# Designing a nanobody against a Stachybotrys Ecp2 domain protein

The target is the Ecp2 effector protein domain-containing protein from Stachybotrys elegans.

Target sequence: MRSAVAIAVLAALVSAKVESPIEGYEVVEAGWKIEVEAGKPPVVLKGTVQEVLAQLEADYPETAAIAIDGIAAAASAEASAVPSESLDKRDYNLCRNFPVAMLRNVEEGVYYLRGVPGRPTLNGGRGVCARVSCSYNAAIWWCNDNPNRVELASFNDIANGAKVIADDCKQFYNSAGWMVSGQRFHDNNINVIVRENSC

Starting nanobody, numbered sequentially: QVQLAETGGGLVQPGGARTLSCAASESLDNLQAMGWYRQAPGKPRELVAEIIFGVGTAYGDSLKGRFTISRDNAANTVNLQMNNLAPEDTALYYCNALFKDSRRGGYYWGQGTQVTVSS

This is the structural model for those sequences.
């Protein structure tokens, strides 16, 4: 009789100490408030969208299935999305103020952020950042310049910021293809960063 | 903080050629990227060329293959070879650079060198 005991990796998933994208800003894990069962308090999961999806697959498989369908739907819809409803007249971009990542890999991170359910939360203070997506060395961050904790209605608010950066700041490089980096500042004193990072 | 010095500007006749050089005060090995931008009177600043070391090169859409960016390790410079110049190429040309170490901030800019193509 073979017991397939998966060796549980008991290593606490210590988030690798990721250098802050803004000098002097604290780095924390992104918070995901997710309603996994109607009428019950949301659960709070931590990490990038890829890490949160893995947690959902392990502990909340029905919610994970919804997320996977949402990612696929976001990927199918991407060419038509211009997020004019999320634009504020005071929003603005800086382009290529960070190391560039492959555009395709940034766009995959956007699809994940649109598909995985939850409400983003981030500590306040004297500047706090969290990485919300990282895969294939392409990262999406959000940073909070408010003194108080911020909770957004949806990760689509962060995904929309990243999508505007991807569309407005992309550049074609011979031998490498389409690459992008940048930062979008929003009227509510948050900003979104798209950049290369080790994952 | 890196200092960038552009050289090679000046007057040139249409159809002529010119090489701009950008010297960095630090080794290019500390930099991730260097590039050239230009600003003509009444126009926004636009990309001319960029080299991301170990990745590739990019060029502005309007250049039609007339310009080439390259790294010169011996001189510790990044050069812009400009060929078949036209009056539309008249502009102030800026060098910029980005450090590998992200703690050094964003792009650093030179003061610019004027290129004037007169008929």

All structures and binding effects here, however believable, are computed rather than measured.

## CDR2 and CDR3

Trial 1 mutates the binder's Thr57 to Ser, Ala58 to Asp, Leu98 to Val and Tyr107 to Trp. On the target, Thr57 hydrogen-bonds to Asn174, Ala58 rests against Gln171 and Tyr173, Leu98 grazes Phe98 and Pro99, and Tyr107 covers Arg96 and Asn97. The result is a predicted loss, so the starting design remains the incumbent, the best so far. No reliable pose emerges; burying a charge at 58 is one possible cost.

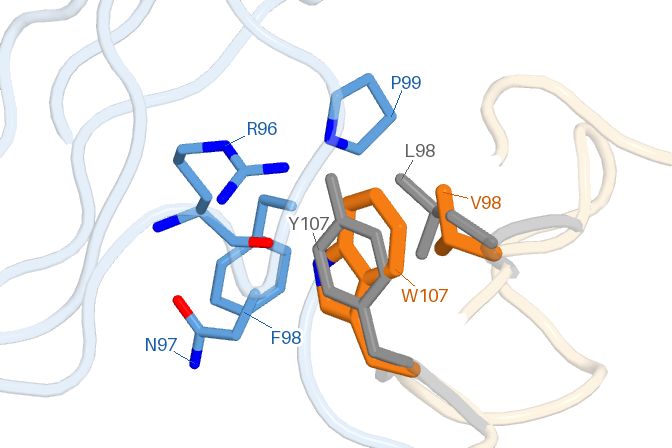
Tyr107 to Trp and Leu98 to Val on the earlier pose near target Arg96 through Pro99, with old side chains gray, new ones orange and target residues blue. Dashes in these pictures mark polar contacts in a single prediction; the discussion ignores those that don't recur across predictions.

Trial 2 changes Tyr59 to Trp, where the tyrosine brushes target Gln171 and Asn174. This gives a predicted loss and no dependable placement. Perhaps the larger ring fits this edge poorly.

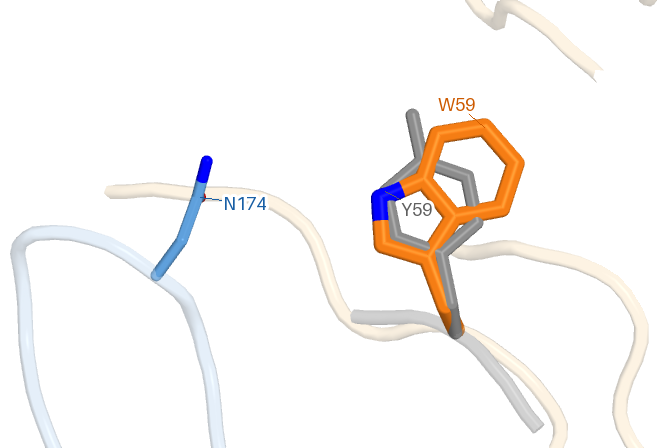
Tyr59 to Trp beside target Asn174.

Trial 3 takes Gly56 to Leu, at a spot lightly touching target Tyr173 and Asn174. A loss is predicted, with the pose unresolved. CDR2 may need glycine's small size or backbone freedom.

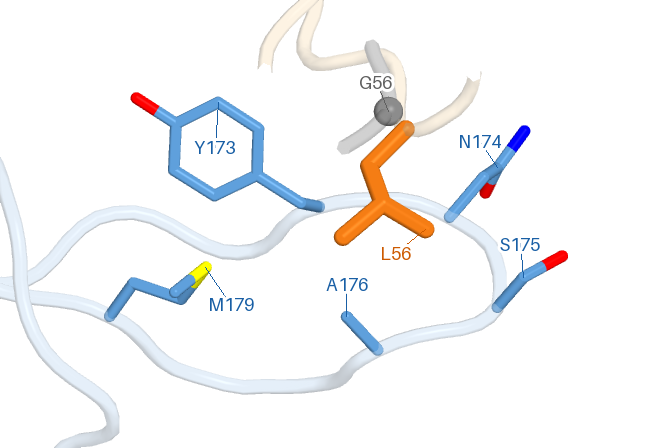
Gly56 to Leu near target Tyr173, Asn174 and Met179.

In CDR3, trial 4 mutates Ser102 to Ile; the serine just reaches target Glu19 and Arg195. It comes out as a predicted loss. The new contacts are uncertain, but a bulky hydrocarbon would plausibly suit these charged neighbours badly.

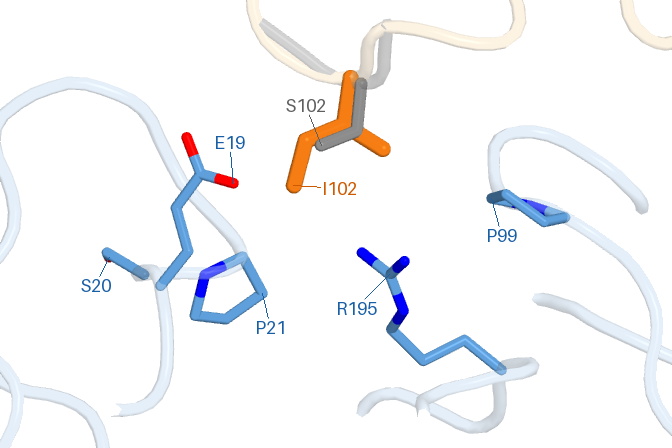
Ser102 to Ile near target Glu19, Pro99 and Arg195.

## Around target Val100, Tyr173 and Ile22

Trial 5 pairs Ala33 to Tyr, at a CDR1 site without lasting target contact, with Ser102 to Ala, on the fringe of target Glu19 and Arg195. The pair brings a predicted loss, with no trustworthy structure to explain it.

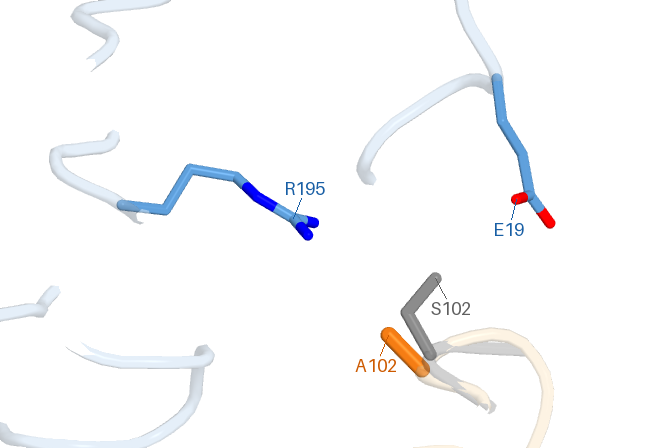
Ser102 to Ala on the earlier pose, near target Glu19 and Arg195.

Trial 6 repeats Ala33 to Tyr and Ser102 to Ala, adding Ile52 to Leu and Phe99 to Arg. Ile52 sits against target Val100 and Tyr173, while Phe99 has no stable partner. This is a predicted gain, and all four mutations enter the incumbent.

The binder shifts: Leu52 keeps the same partners, Ala102 grazes target Phe98, and neither Tyr33 nor Arg99 makes steady contact. Binder Asp101 no longer lies near target Glu19, which probably relieves repulsion between the acids. Comparison with trial 5 points to Leu52, Arg99 or both as making the difference.

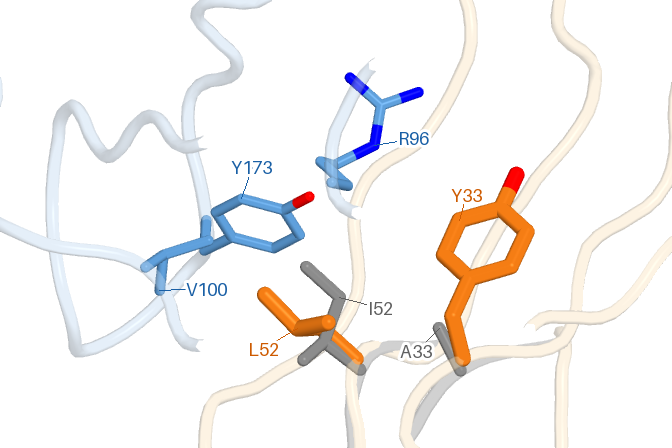
Ile52 to Leu and Ala33 to Tyr near target Arg96, Val100 and Tyr173, with the old binder laid onto the new pose.

Trial 7 returns Leu52 to Ile, against target Val100 and Tyr173, and changes Arg103 to Pro, where the arginine skims target Ile22 and Glu23. The prediction is a loss, without a settled pose. Proline could distort CDR3, or isoleucine's branching could fit less well.

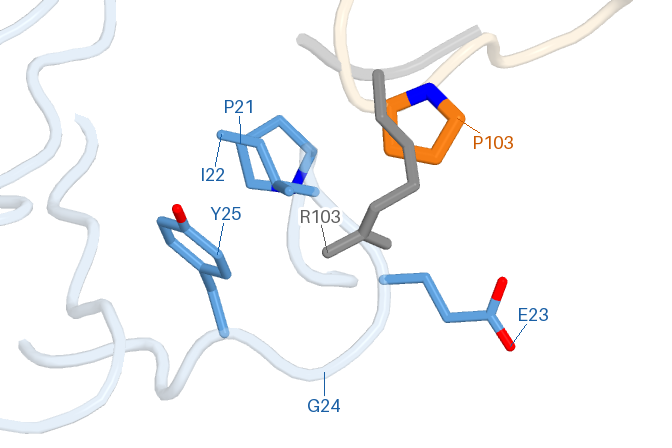
Arg103 to Pro on the earlier pose, beside target Pro21 through Tyr25.

Trial 8 combines Tyr33 to Leu, Gly56 to Thr, Leu98 to Tyr and Arg103 to Lys. Tyr33 lacks a steady partner and Leu98 leans on target Asn97. Gly56 lightly touches target Tyr173 and Asn174, as Arg103 does target Ile22 and Glu23. A large predicted loss follows, and the binder cannot be placed reliably. Replacing Gly56 is a suspect, given trial 3, though any of the four may contribute.

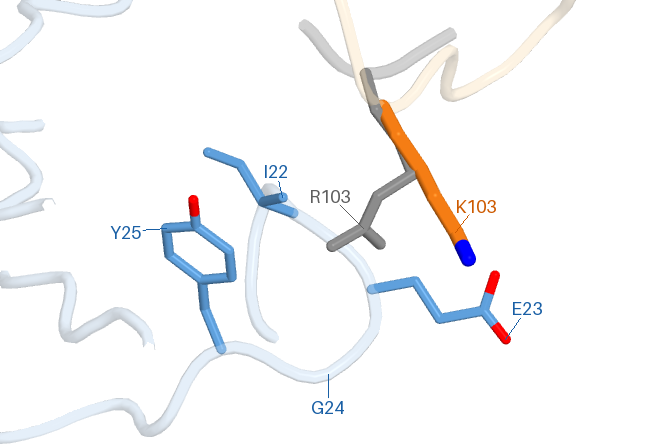
Arg103 to Lys on the earlier pose, beside target Ile22 through Tyr25.

## The target's Arg96 loop and its flanks

Trial 9 mutates Asp101 to Tyr, at a position with no persistent target contact. The change yields a predicted gain and is kept. Tyr101 has no steady partner either, but binder Gln32 now hydrogen-bonds to the backbone of target Phe98. The benefit may be indirect, through loop shape or removal of a charge.

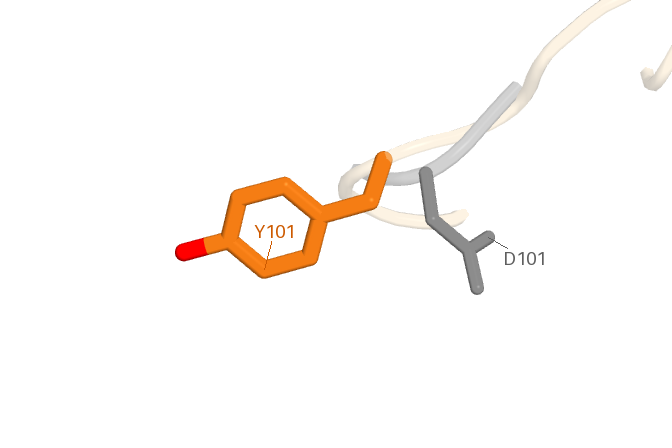
Asp101 to Tyr, with no target residue close enough to draw.

Trial 10 changes Leu52 to Arg and Ala58 to Gly. Both original residues lie against target Tyr173, with Leu52 also meeting target Val100 and Ala58 target Gln171. The predicted loss is large, and no credible pose remains. A charge at 52 and a missing methyl at 58 would probably undermine this nonpolar packing.

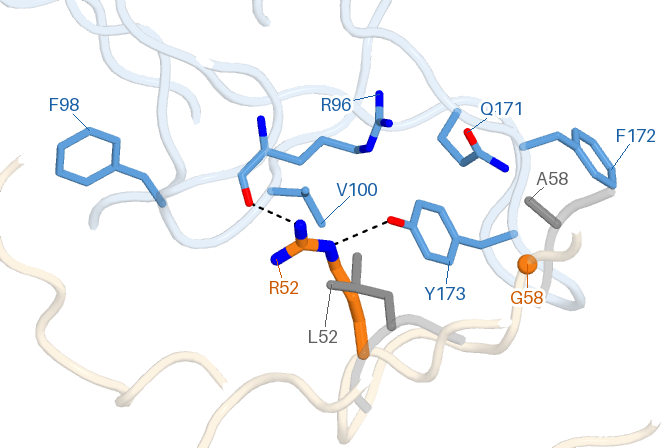
Leu52 to Arg and Ala58 to Gly near target Val100, Gln171 and Tyr173.

Trial 11 makes Val55 to Ile, Gly56 to Met, Ala102 to Thr and Arg103 to Met. On the target, Val55 contacts Val100 and Tyr173, Gly56 brushes Tyr173 and Asn174, Ala102 grazes Asn97, and Arg103 lies along Ile22 and Glu23. Together they produce a large predicted loss. With the pose uncertain, crowding from extra bulk at 55, 56 and 102 is only a guess.

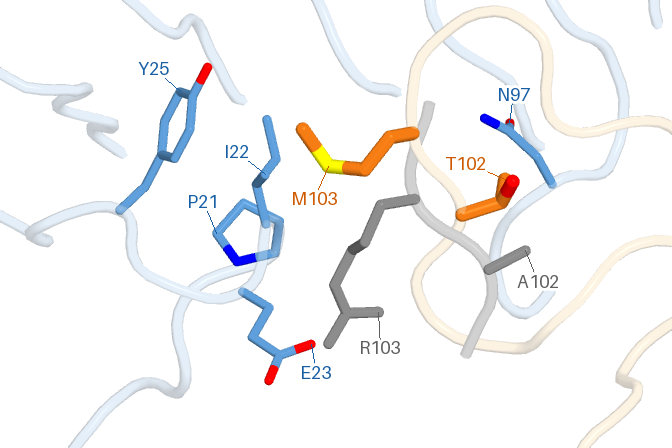
Arg103 to Met and Ala102 to Thr near target Ile22, Glu23 and Asn97.

Trial 12 mutates Arg103 to Ser and Tyr107 to Pro. The arginine rests on target Ile22 and Glu23, and the tyrosine hydrogen-bonds to the backbone of target Cys95. A predicted gain makes this the incumbent.

Ser103 still meets target Ile22 and hydrogen-bonds to target Gln183, while Pro107 only skims target Leu94. Elsewhere, binder Tyr101 settles against target Pro99, and the backbone of Ala102 bonds to target Asn97. Proline restricts backbone motion, so the pair may hold CDR3 in a better-fitting shape.

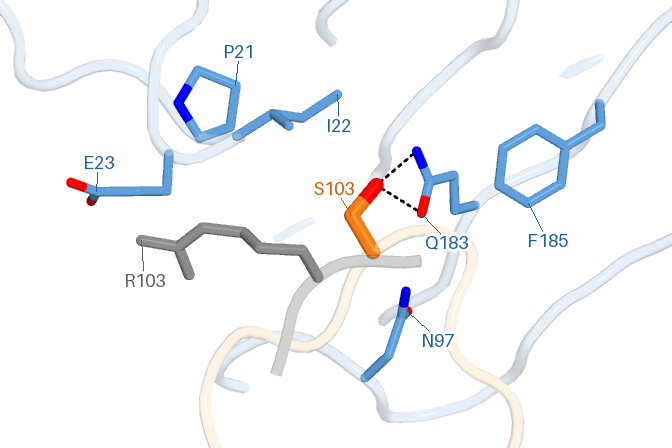
Arg103 to Ser near target Ile22, Asn97 and Gln183.

## Charged and polar contacts

Trial 13 introduces Gln32 to Ala, Tyr33 to Glu, Glu50 to Asp and Leu52 to Phe. Gln32 bonds to the backbone of target Phe98, and Tyr33 now lies against target Arg96. Glu50 forms a salt bridge with that arginine and a hydrogen bond to target Tyr173, while Leu52 touches target Val100 and Tyr173. The outcome is a predicted loss.

In the shifted pose, Ala32 loses its hydrogen bond, Glu33 has no steady contact, and Asp50 keeps the Tyr173 bond but not the salt bridge, possibly because it is shorter. Phe52 adds target Pro99, while CDR3 trades the Tyr101 and Ala102 contacts for others. The new contacts apparently cannot offset the weakened hold on the Arg96 loop.

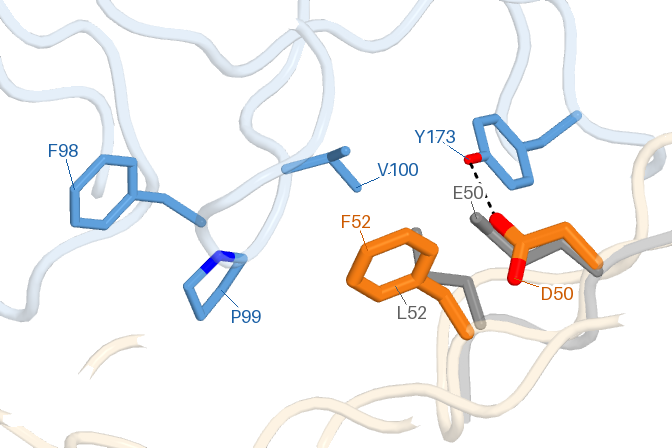
Leu52 to Phe and Glu50 to Asp near target Pro99, Val100 and Tyr173, with the old binder laid onto the new pose.

Trial 14 changes Glu50 to Arg, Thr57 to Ser, Tyr101 to Leu and Arg104 to Gly. On the target, Glu50 holds Arg96 and Tyr173, Thr57 pairs backbones with Asn174, Tyr101 covers Pro99, and Arg104 touches Phe185 and forms a salt bridge with Asp145. Here the predicted loss is large, with no reliable pose. Giving up both salt bridges and pointing a positive charge at Arg96 are likely contributors.

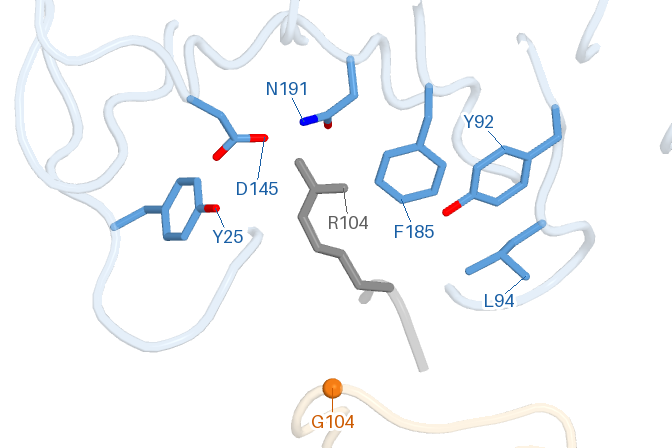
Arg104 to Gly on the earlier pose, near target Tyr25, Asp145 and Phe185.

Trial 15 takes Ser103 to Arg, replacing a side chain that touches target Ile22 and bonds to target Gln183. The reversal is a predicted gain and is carried forward. Arg103 keeps the Ile22 contact and hydrogen-bonds to target Tyr25, probably thanks to its reach. Binder Gln32 adds a bond to the backbone of target Arg96, although Val55 leaves target Tyr173 and Arg104 loses its salt bridge. This design differs from that of trial 9 only by Tyr107 to Pro, so the proline is favored in its own right.

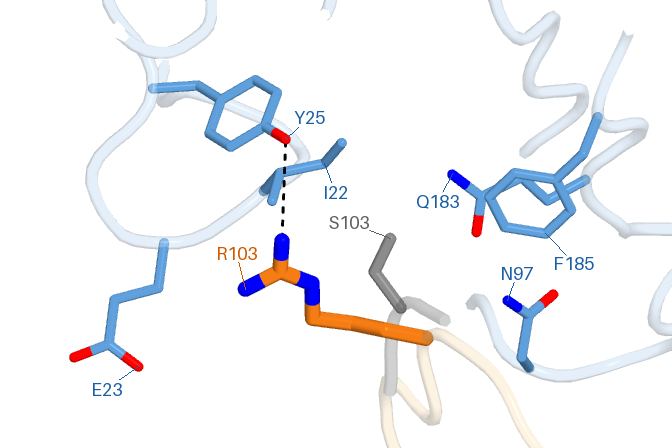
Ser103 to Arg near target Ile22, Tyr25 and Gln183.

## What the target wants

The best design comes from trial 15, a large predicted gain over the start, with a confidently modelled interface. It carries Ala33 to Tyr, Ile52 to Leu, Phe99 to Arg, Asp101 to Tyr, Ser102 to Ala and Tyr107 to Pro.

Final sequence: QVQLAETGGGLVQPGGARTLSCAASESLDNLQYMGWYRQAPGKPRELVAEILFGVGTAYGDSLKGRFTISRDNAANTVNLQMNNLAPEDTALYYCNALRKYARRGGPYWGQGTQVTVSS

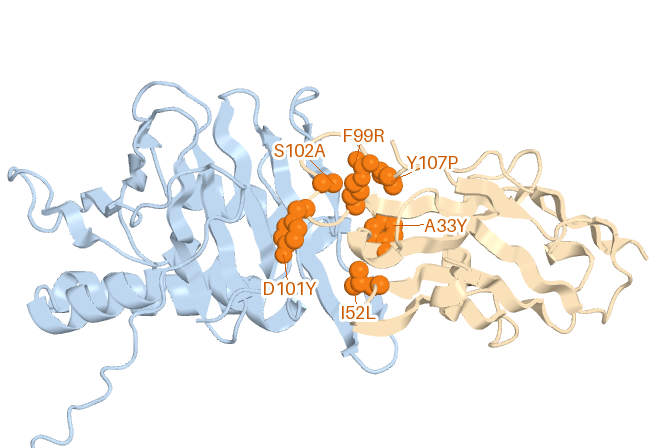
The final complex, with the target pale blue, the binder pale orange and side chains that differ from the start as orange spheres.

The predictions favor a binder that grips the target's loop from Arg96 to Val100 together with Tyr173. On the binder, that means glutamate at 50 for the Arg96 salt bridge, glutamine at 32 to bond to the loop's backbone, and aromatic rings at 33 and 101 to lie against the loop. Modest nonpolar side chains at 52, 55 and 58 cover target Val100 and Tyr173, while the backbone at 57 pairs with target Asn174. In CDR3, the favored arrangement has Leu98 and Ala102 against target Asn97, Arg103 reaching target Ile22 and Tyr25, and proline at 107.

The predictions argue against a bulky replacement for Gly56, tryptophan at 59 and isoleucine at 102. Charges at 52 or 58, and shortening Glu50 or reversing its charge, also look unfavorable, though those mutations are tested only alongside others.